Biochemist: The target is D-glycero-alpha-D-manno-heptose-1,7-bisphosphate 7-phosphatase from Alteromonadales: MLNKGLFLDRDGVINVDKGYVGNVADFEFMDGIFQLIKQFTKLGFIPIIITNQSGIGRGFYTEETFLKLCEWMNSRFAEHDIAPIPVYFCPHHPTDARGEYLADCQCRKPQPGLFFKAAKDYRVDLSQSIMIGDSLRDLEAAEAAGIPVRLWVTEIKQNQIASSCTHSYNTLSEIDPMTIHPNGVGKNA

The starting design is a 64-residue minibinder: MEGLSEEEKVKKADEKRNELRELRQTIVFAFQQLAETNPGIDKEKIKKILAEVYARNAKKILSQ

Modelled complex:
């Protein structure tokens, strides 16, 4: 039996997007994120973070620094009775990166590579899964991975036109997990 | 050019937002490096210079 995944972007979903969030001092959790994760977990979804972190490849912070931030983030989740959330990240950038990080890779969203890797590692059925992102490239990556429910959290008013988006919201608190199921949104059968 | 569908316009807006985000990240990093390597630097003066750099590059992104 395969698991259902709740795939989450980090910046703009887990934490407030300040344009540069490489350390604890700049990390502010999004309003409503802890409750939202707990609600989806209660419905049987396994949360997994899929994030582009080109700041690593661009030399703004190291992988070591990023992984320490992830440990800190998970200690905050534990304080809210949330089990550790796996983090999958792409450190690359196609044009502005150092050394091996300068790459047109398969893991940088909108490429779906990290979704496939996470699904294999955690035995997730992507067709029974949900993605929450703040950018269309998050949703495009999820669509390419075969995820039928793709939630866009955005201030852009005309967001219902984007084909990669199945639902759009201005805030996380507007999301009601009880009304959102892969079987009821775009799942073929 | 002109003739973009509504979906293409929305995607363009989102792409510009992502480019501005990356620009802001670069500017914040530059400020932090200057401040860390020069403890006595006039931070307000540097912020003004970097704000001008941001504004010029942001204008180019938004005009695309």
């Amino acid at each position: 039996m395969l698991n259902k995944g709740l795939f989450l972007d980090r910046d703009g979903v887990i934490n407030v997007d300040k344009g540069y969030v490489g350390n604890v001092a700049d990390f502010e959790f999004m309003d409503g994120i802890f409750q939202l994760i707990k609600q989806f977990t209660k419905l049987g979804f396994i949360p997994i973070i899929i994030t582009n972190q080109s700041g690593i490849g661009r030399g703004f912070y190291t992988e070591e620094t990023f992984l320490k931030l992830c440990e800190w983030m998970n200690s905050r989740f534990a304080e809210h009775d949330i089990a550790p959330i796996p983090v999958y990240f792409c450190p690359h950038h196609p044009t502005d990166a150092r050394g091996e990080y300068l790459a047109d890779c398969q893991c940088r969203k909108p490429q779906p590579g990290l979704f496939f890797k996470a699904a294999k590692d955690y035995r997730v059925d992507l067709s029974q899964s949900i993605m929450i992102g703040d950018s269309l490239r998050d949703l495009e990556a999820a669509e390419a991975a075969g995820i039928p429910v793709r939630l866009w959290v955005t201030e852009i008013k005309q967001n219902q036109i984007a084909s990669s988006c199945t639902h759009s919201y201005n805030t996380l608190s507007e999301i009601d997990p009880m009304t959102i199921h892969p079987n009821g949104v775009g799942k073929n059968a | 050019m002109e003739g973009l569908s509504e979906e293409e316009k929305v995607k363009k807006a989102d792409e510009k937002r992502n480019e501005l985000r990356e620009l802001r990240q670069t500017i914040v990093f530059a400020f932090q490096q200057l401040a860390e390597t020069n403890p006595g630097i006039d931070k307000e003066k540097i912020k003004k210079i970097l704000a001008e750099v941001y504004a010029r590059n942001a204008k180019k992104i938004l005009s695309q």

How does it sit?

Structural biologist: Its first helix lies across the target. Binder V10 and D14 touch target W152, binder R17 and R21 form salt bridges with target D134, and binder Q25, V28 and F29 cover target Y20 and F60. All structures and binding outcomes here are computed, not measured.

Biochemist: In which direction does E22D+R24P push binding?

Structural biologist: Downward, by prediction. Binder E22 pairs with target R108 and H93, and binder R24 rests against target G19. Aspartate shortens the reach and proline may disrupt the helix, but the variant has no reliable placement to inspect.

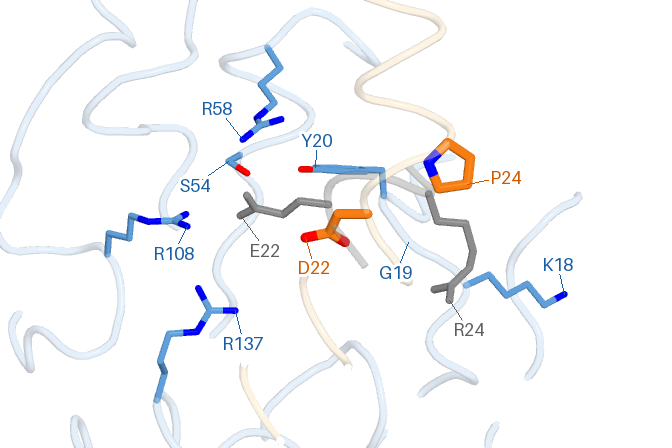
E22D+R24P near target G19 and R108, with old side chains gray, new ones orange and target residues blue. Each close-up shows one of several predicted models, with close polar atoms joined by dashes; some don't hold up in repeat predictions, and the text doesn't count them.

Biochemist: Is E7D+R17D beneficial, detrimental or neutral?

Structural biologist: Strongly detrimental, the prediction says. Binder E7 hydrogen-bonds to target S163, and binder R17 pairs with target D134. The new pose is uncertain, though reversing that charge could turn attraction into repulsion.

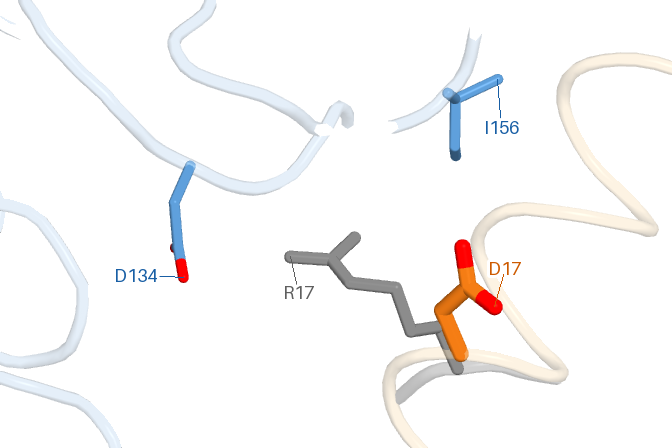
R17D by target D134 and I156, overlaid on the earlier pose.

Biochemist: Could E7D+F29Y boost binding?

Structural biologist: No, predicted binding drops. A shorter acid may miss target S163, and tyrosine adds a hydroxyl to the ring touching target F60. Without a dependable pose, either could be responsible.

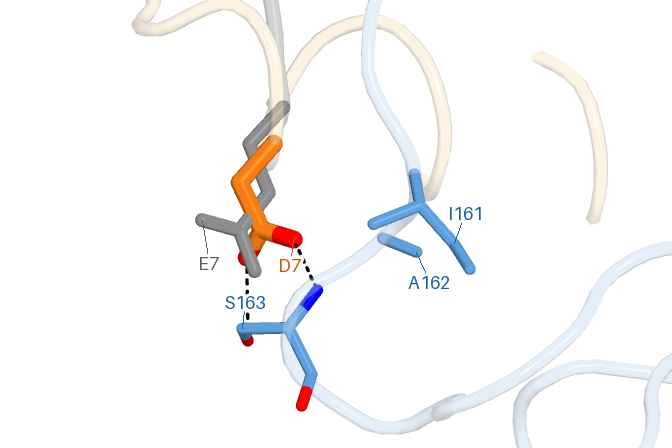
E7D beside target I161, A162 and S163.

Biochemist: What happens to affinity with D14S+R21Q?

Structural biologist: Predicted affinity falls sharply. Binder D14 hydrogen-bonds to target S135 and the L136 backbone, while binder R21 bridges target D17 and D134. No clear pose emerges, but removing both charges plausibly weakens this polar network.

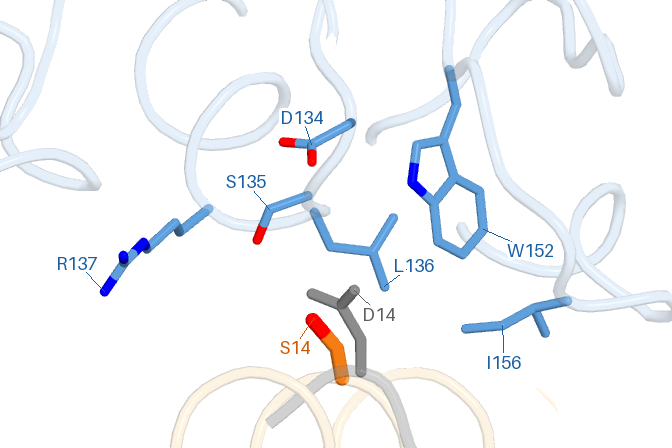
D14S near target S135, L136 and W152, overlaid on the earlier pose.

Biochemist: Does Q25L+A51N hold the target more firmly?

Structural biologist: Yes, much more firmly in the model, so this becomes the current lead. Binder L25 gives up glutamine's hydrogen bond to target R58 but keeps contact with target Y20 and F60, whose rings suit a nonpolar neighbor. On the second helix, N51 hydrogen-bonds to the target K18 backbone, where alanine had no lasting contact. Engaging that helix may help, and the gain comes despite binder R17 losing its salt bridge.

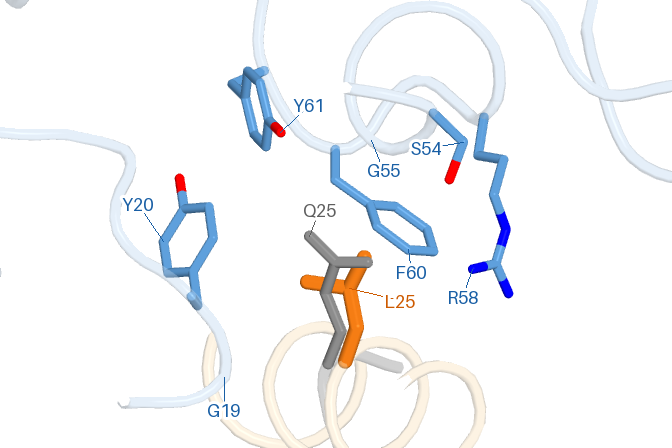
Q25L beside target Y20, R58 and F60.

Biochemist: Which way does E7Q+L25V+L62W+S63Q move binding from there?

Structural biologist: Far downward in the prediction, with no trustworthy pose. Binder E7 loses its charge near target S163, and valine may fall short of target Y20 and F60. Binder positions 62 and 63 both grow beside target I156, possibly crowding it.

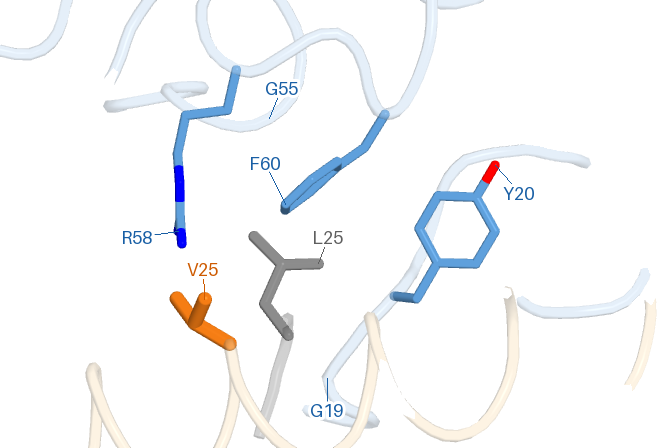
L25V near target Y20 and F60, overlaid on the earlier pose.

Biochemist: How would you label E6P+F29M?

Structural biologist: Very detrimental, as computed. Binder E6 touches target Q160, and binder F29 meets target F60. Proline could distort the helix and methionine lacks a flat ring, though the placement is too uncertain to tell.

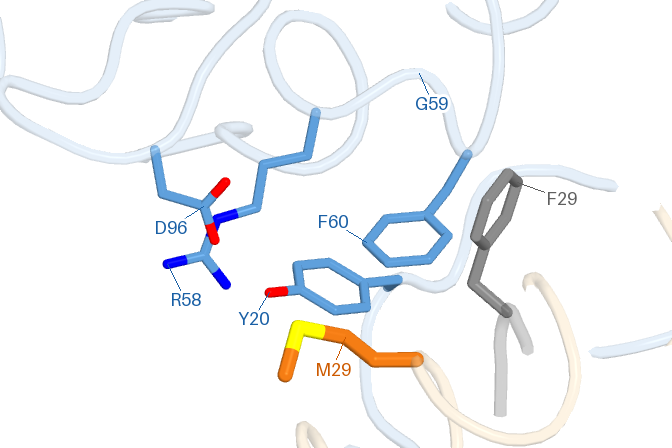
F29M near target R58 and F60.

Biochemist: Could V10N+T26V+E44Q+L62K strengthen binding?

Structural biologist: No, it is predicted to weaken greatly, leaving the pose unresolved. Binder V10 and L62 turn polar against target W152 and I156, and valine cannot keep binder T26's hydrogen bond to target R58. That may outweigh any relief from neutralizing binder E44 near target D26.

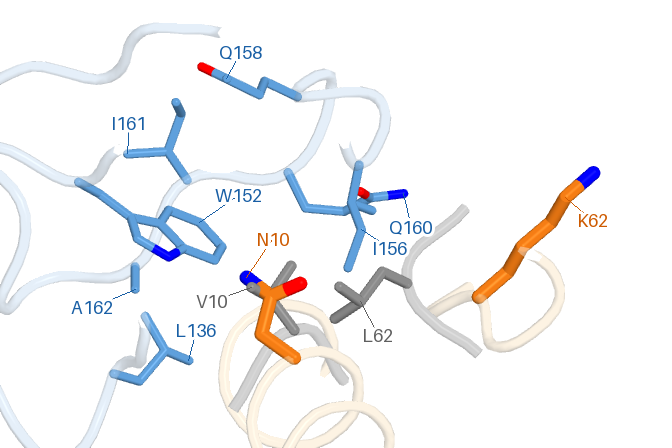
V10N+L62K near target W152 and I156.

Biochemist: What does L25E+T26D+K47N+L62Y do to affinity?

Structural biologist: Modelled affinity rises, making this the current lead. Binder E25 keeps contact with target Y20 but loses F60. Binder D26 gains a salt bridge to target R58, albeit near the like-charged target D96. Binder N47 trades lysine's salt bridge with target D26 for hydrogen bonds to the target K18 and Y20 backbone, and touches the Y20 and F60 side chains. Binder Y62 spans target E155 as well as I156. Their individual shares are unknown.

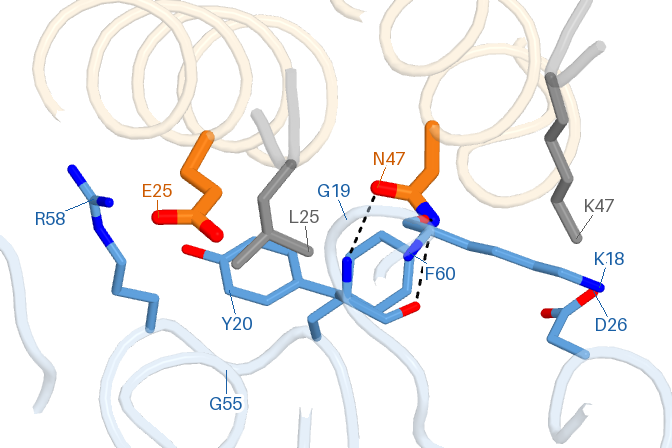
L25E+K47N around target K18, Y20 and F60.

Biochemist: Is the grip any firmer with A13L+Q32S?

Structural biologist: Yes, the predicted grip is firmer, and this is now the current lead. Binder L13 offers target I156 more nonpolar surface than alanine did. Binder S32 loses glutamine's hydrogen bonds to the target R58 and G59 backbone and only grazes the target. Leucine is the easier explanation, but it is never changed alone.

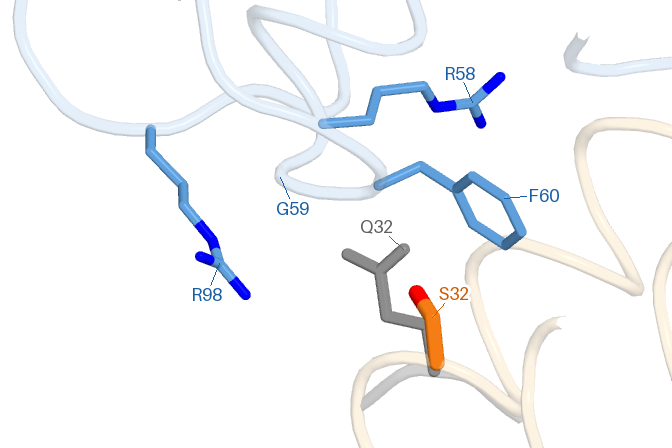
Q32S near target R58, G59 and F60.

Biochemist: Where does K43F+N47M take binding?

Structural biologist: Steeply downward, by prediction. Binder F43 still touches target F60 but lacks lysine's hydrogen bond to its backbone. Binder M47 loses asparagine's backbone bonds and merely brushes target K18. These loops seem to want hydrogen-bond donors.

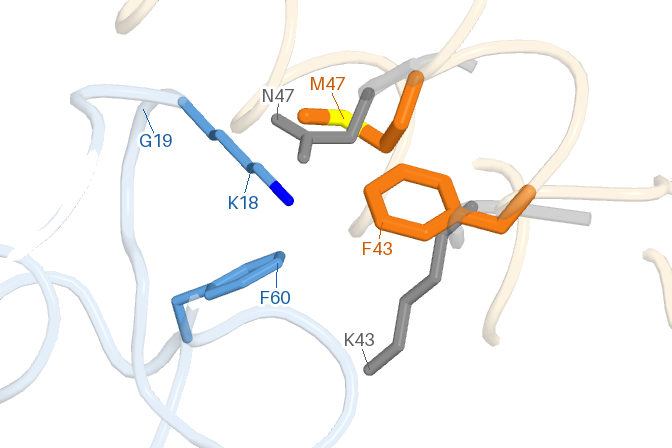
K43F+N47M near target K18 and F60, with the old binder overlaid on the new pose.

Biochemist: Does R17D+R21L+E22D+E44L count as beneficial, detrimental or neutral?

Structural biologist: Heavily detrimental in the model, and the binder sits differently. Both arginines' salt bridges to the target's aspartates vanish, probably the main cost. Binder D17 skims target L136, binder L21 meets target R137, and binder L44 moves from target F60 to K18. Binder D22 retains the pairing with target R137.

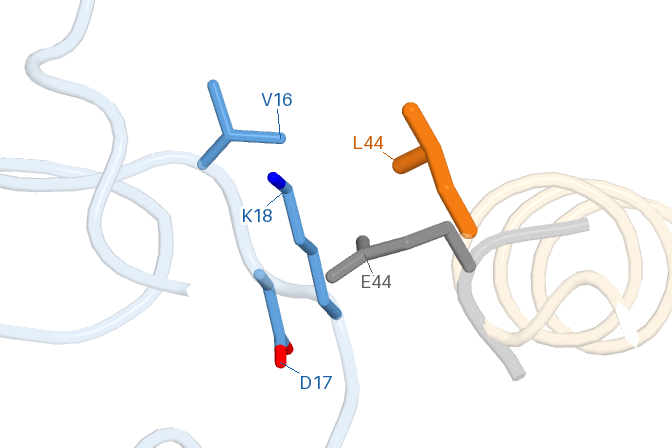
E44L near target D17 and K18, with the old binder overlaid on the new pose.

Biochemist: Might F29L+N51L improve binding?

Structural biologist: No, predicted binding is much weaker. Binder position 29 shifts from target R58 and D96 to F60, while position 51 still touches target K18. Binder V28 loses target Y20, and binder K43 loses its backbone hydrogen bond, suggesting a disturbed fit along these loops.

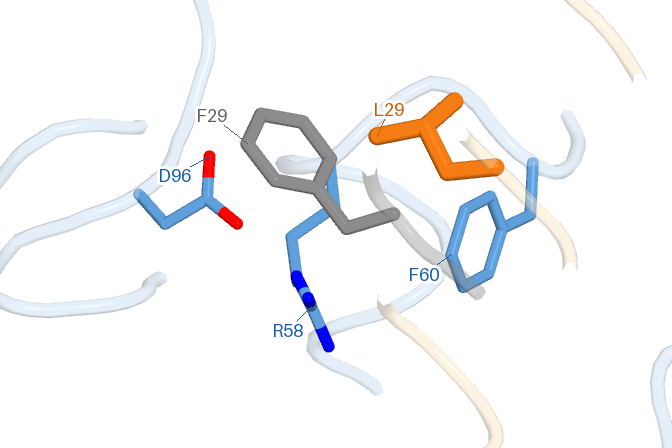
F29L among target R58, F60 and D96.

Biochemist: How does affinity respond to N18E+Y62L?

Structural biologist: Computed affinity falls. Binder E18 makes fuller contact with target S135 and R137, but binder L62 keeps only target I156, losing E155. Binder L13 also leaves target I156 and binder R17 loses its salt bridge, which may outweigh the added contact.

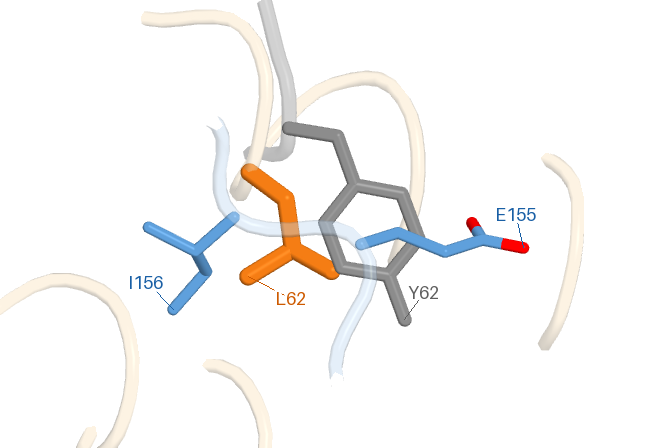
Y62L beside target E155 and I156, with the old binder overlaid on the new pose.

Biochemist: Does V10I+R17K+D26T+Y62L bind more firmly than the current lead?

Structural biologist: No, far less firmly, as modelled. Binder I10 adds target Q158, and binder L62 keeps both of tyrosine's neighbors. However, binder K17 has no stable partner, and binder T26 exchanges the target R58 salt bridge for a hydrogen bond to target D96. Positive charge alone may not replace arginine's reach and forked tip.

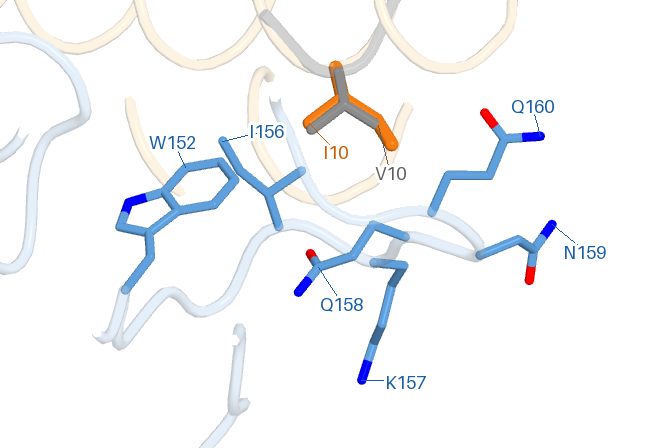
V10I near target W152 and Q158.

Biochemist: In which direction does S32Y+K43L+N47L+Y62K shift binding?

Structural biologist: A long way down in the prediction, with no credible pose. Leucine side chains cannot hydrogen-bond to the backbone of target K18, Y20 or F60. Binder position 32 also grows beside target R58, and position 62 loses its ring against target I156.

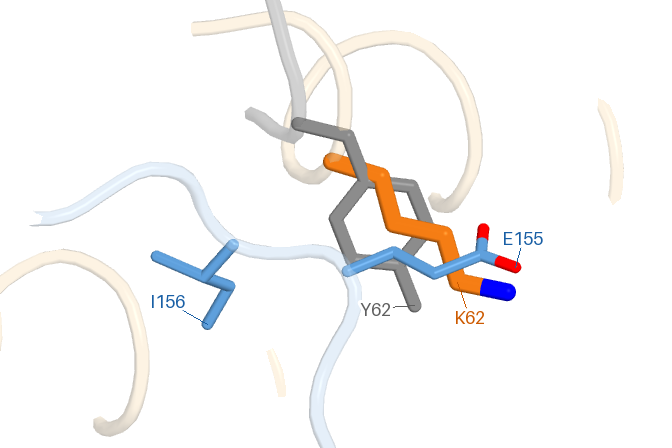
Y62K beside target E155 and I156.

Biochemist: And what label fits K43L+Y62N?

Structural biologist: Detrimental, by prediction. Binder N62 gains hydrogen bonds to target E155 and K157, but binder L43 loses its bond to target F60 and hardly reaches it. Binder R17 also abandons target D134 for T154 and I156. The new contacts apparently fail to compensate.

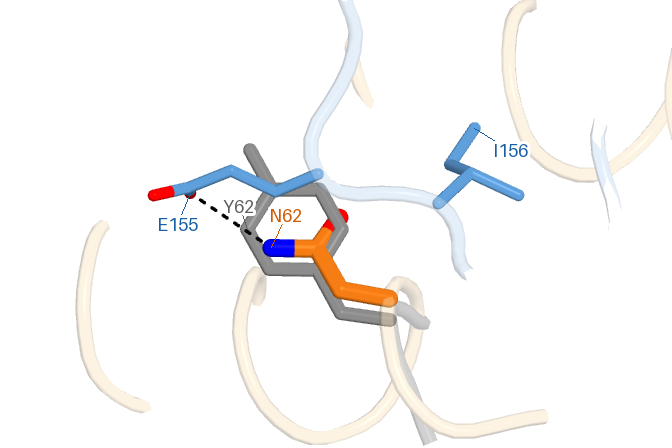
Y62N beside target E155 and I156.

Biochemist: Which design comes out best?

Structural biologist: The one carrying A13L+Q25E+T26D+Q32S+K47N+A51N+L62Y, with a confidently modelled interface and far better predicted binding than the start: MEGLSEEEKVKKLDEKRNELRELREDIVFAFSQLAETNPGIDKEKINKILNEVYARNAKKIYSQ

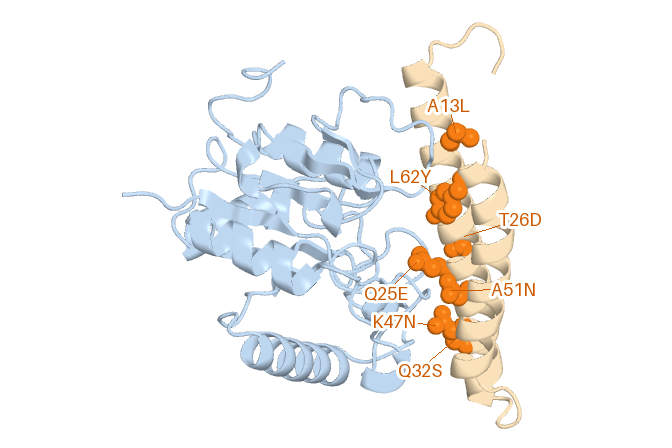
The final complex, with the target pale blue, the binder pale orange and side chains differing from the start as orange spheres.

Biochemist: So what does this target want?

Structural biologist: The predictions favor nonpolar binder residues at 10 and 13 against target W152 and I156, with Y62 covering target E155 and I156. They favor binder D14 at the target L136 backbone, arginines at 17 and 21 facing target D134 and D17, and an acid at 26 facing target R58. Around target K18, Y20, R58 and F60, they favor binder F29's ring and the polar side chains of binder K43, N47 and N51. Binder position 25 accepts leucine or glutamate.

They disfavor prolines in the first helix, replacing those arginines or the rings at 29 and 62, and hydrophobic residues at 43 and 47. Since every variant combines mutations, each preference remains an inference.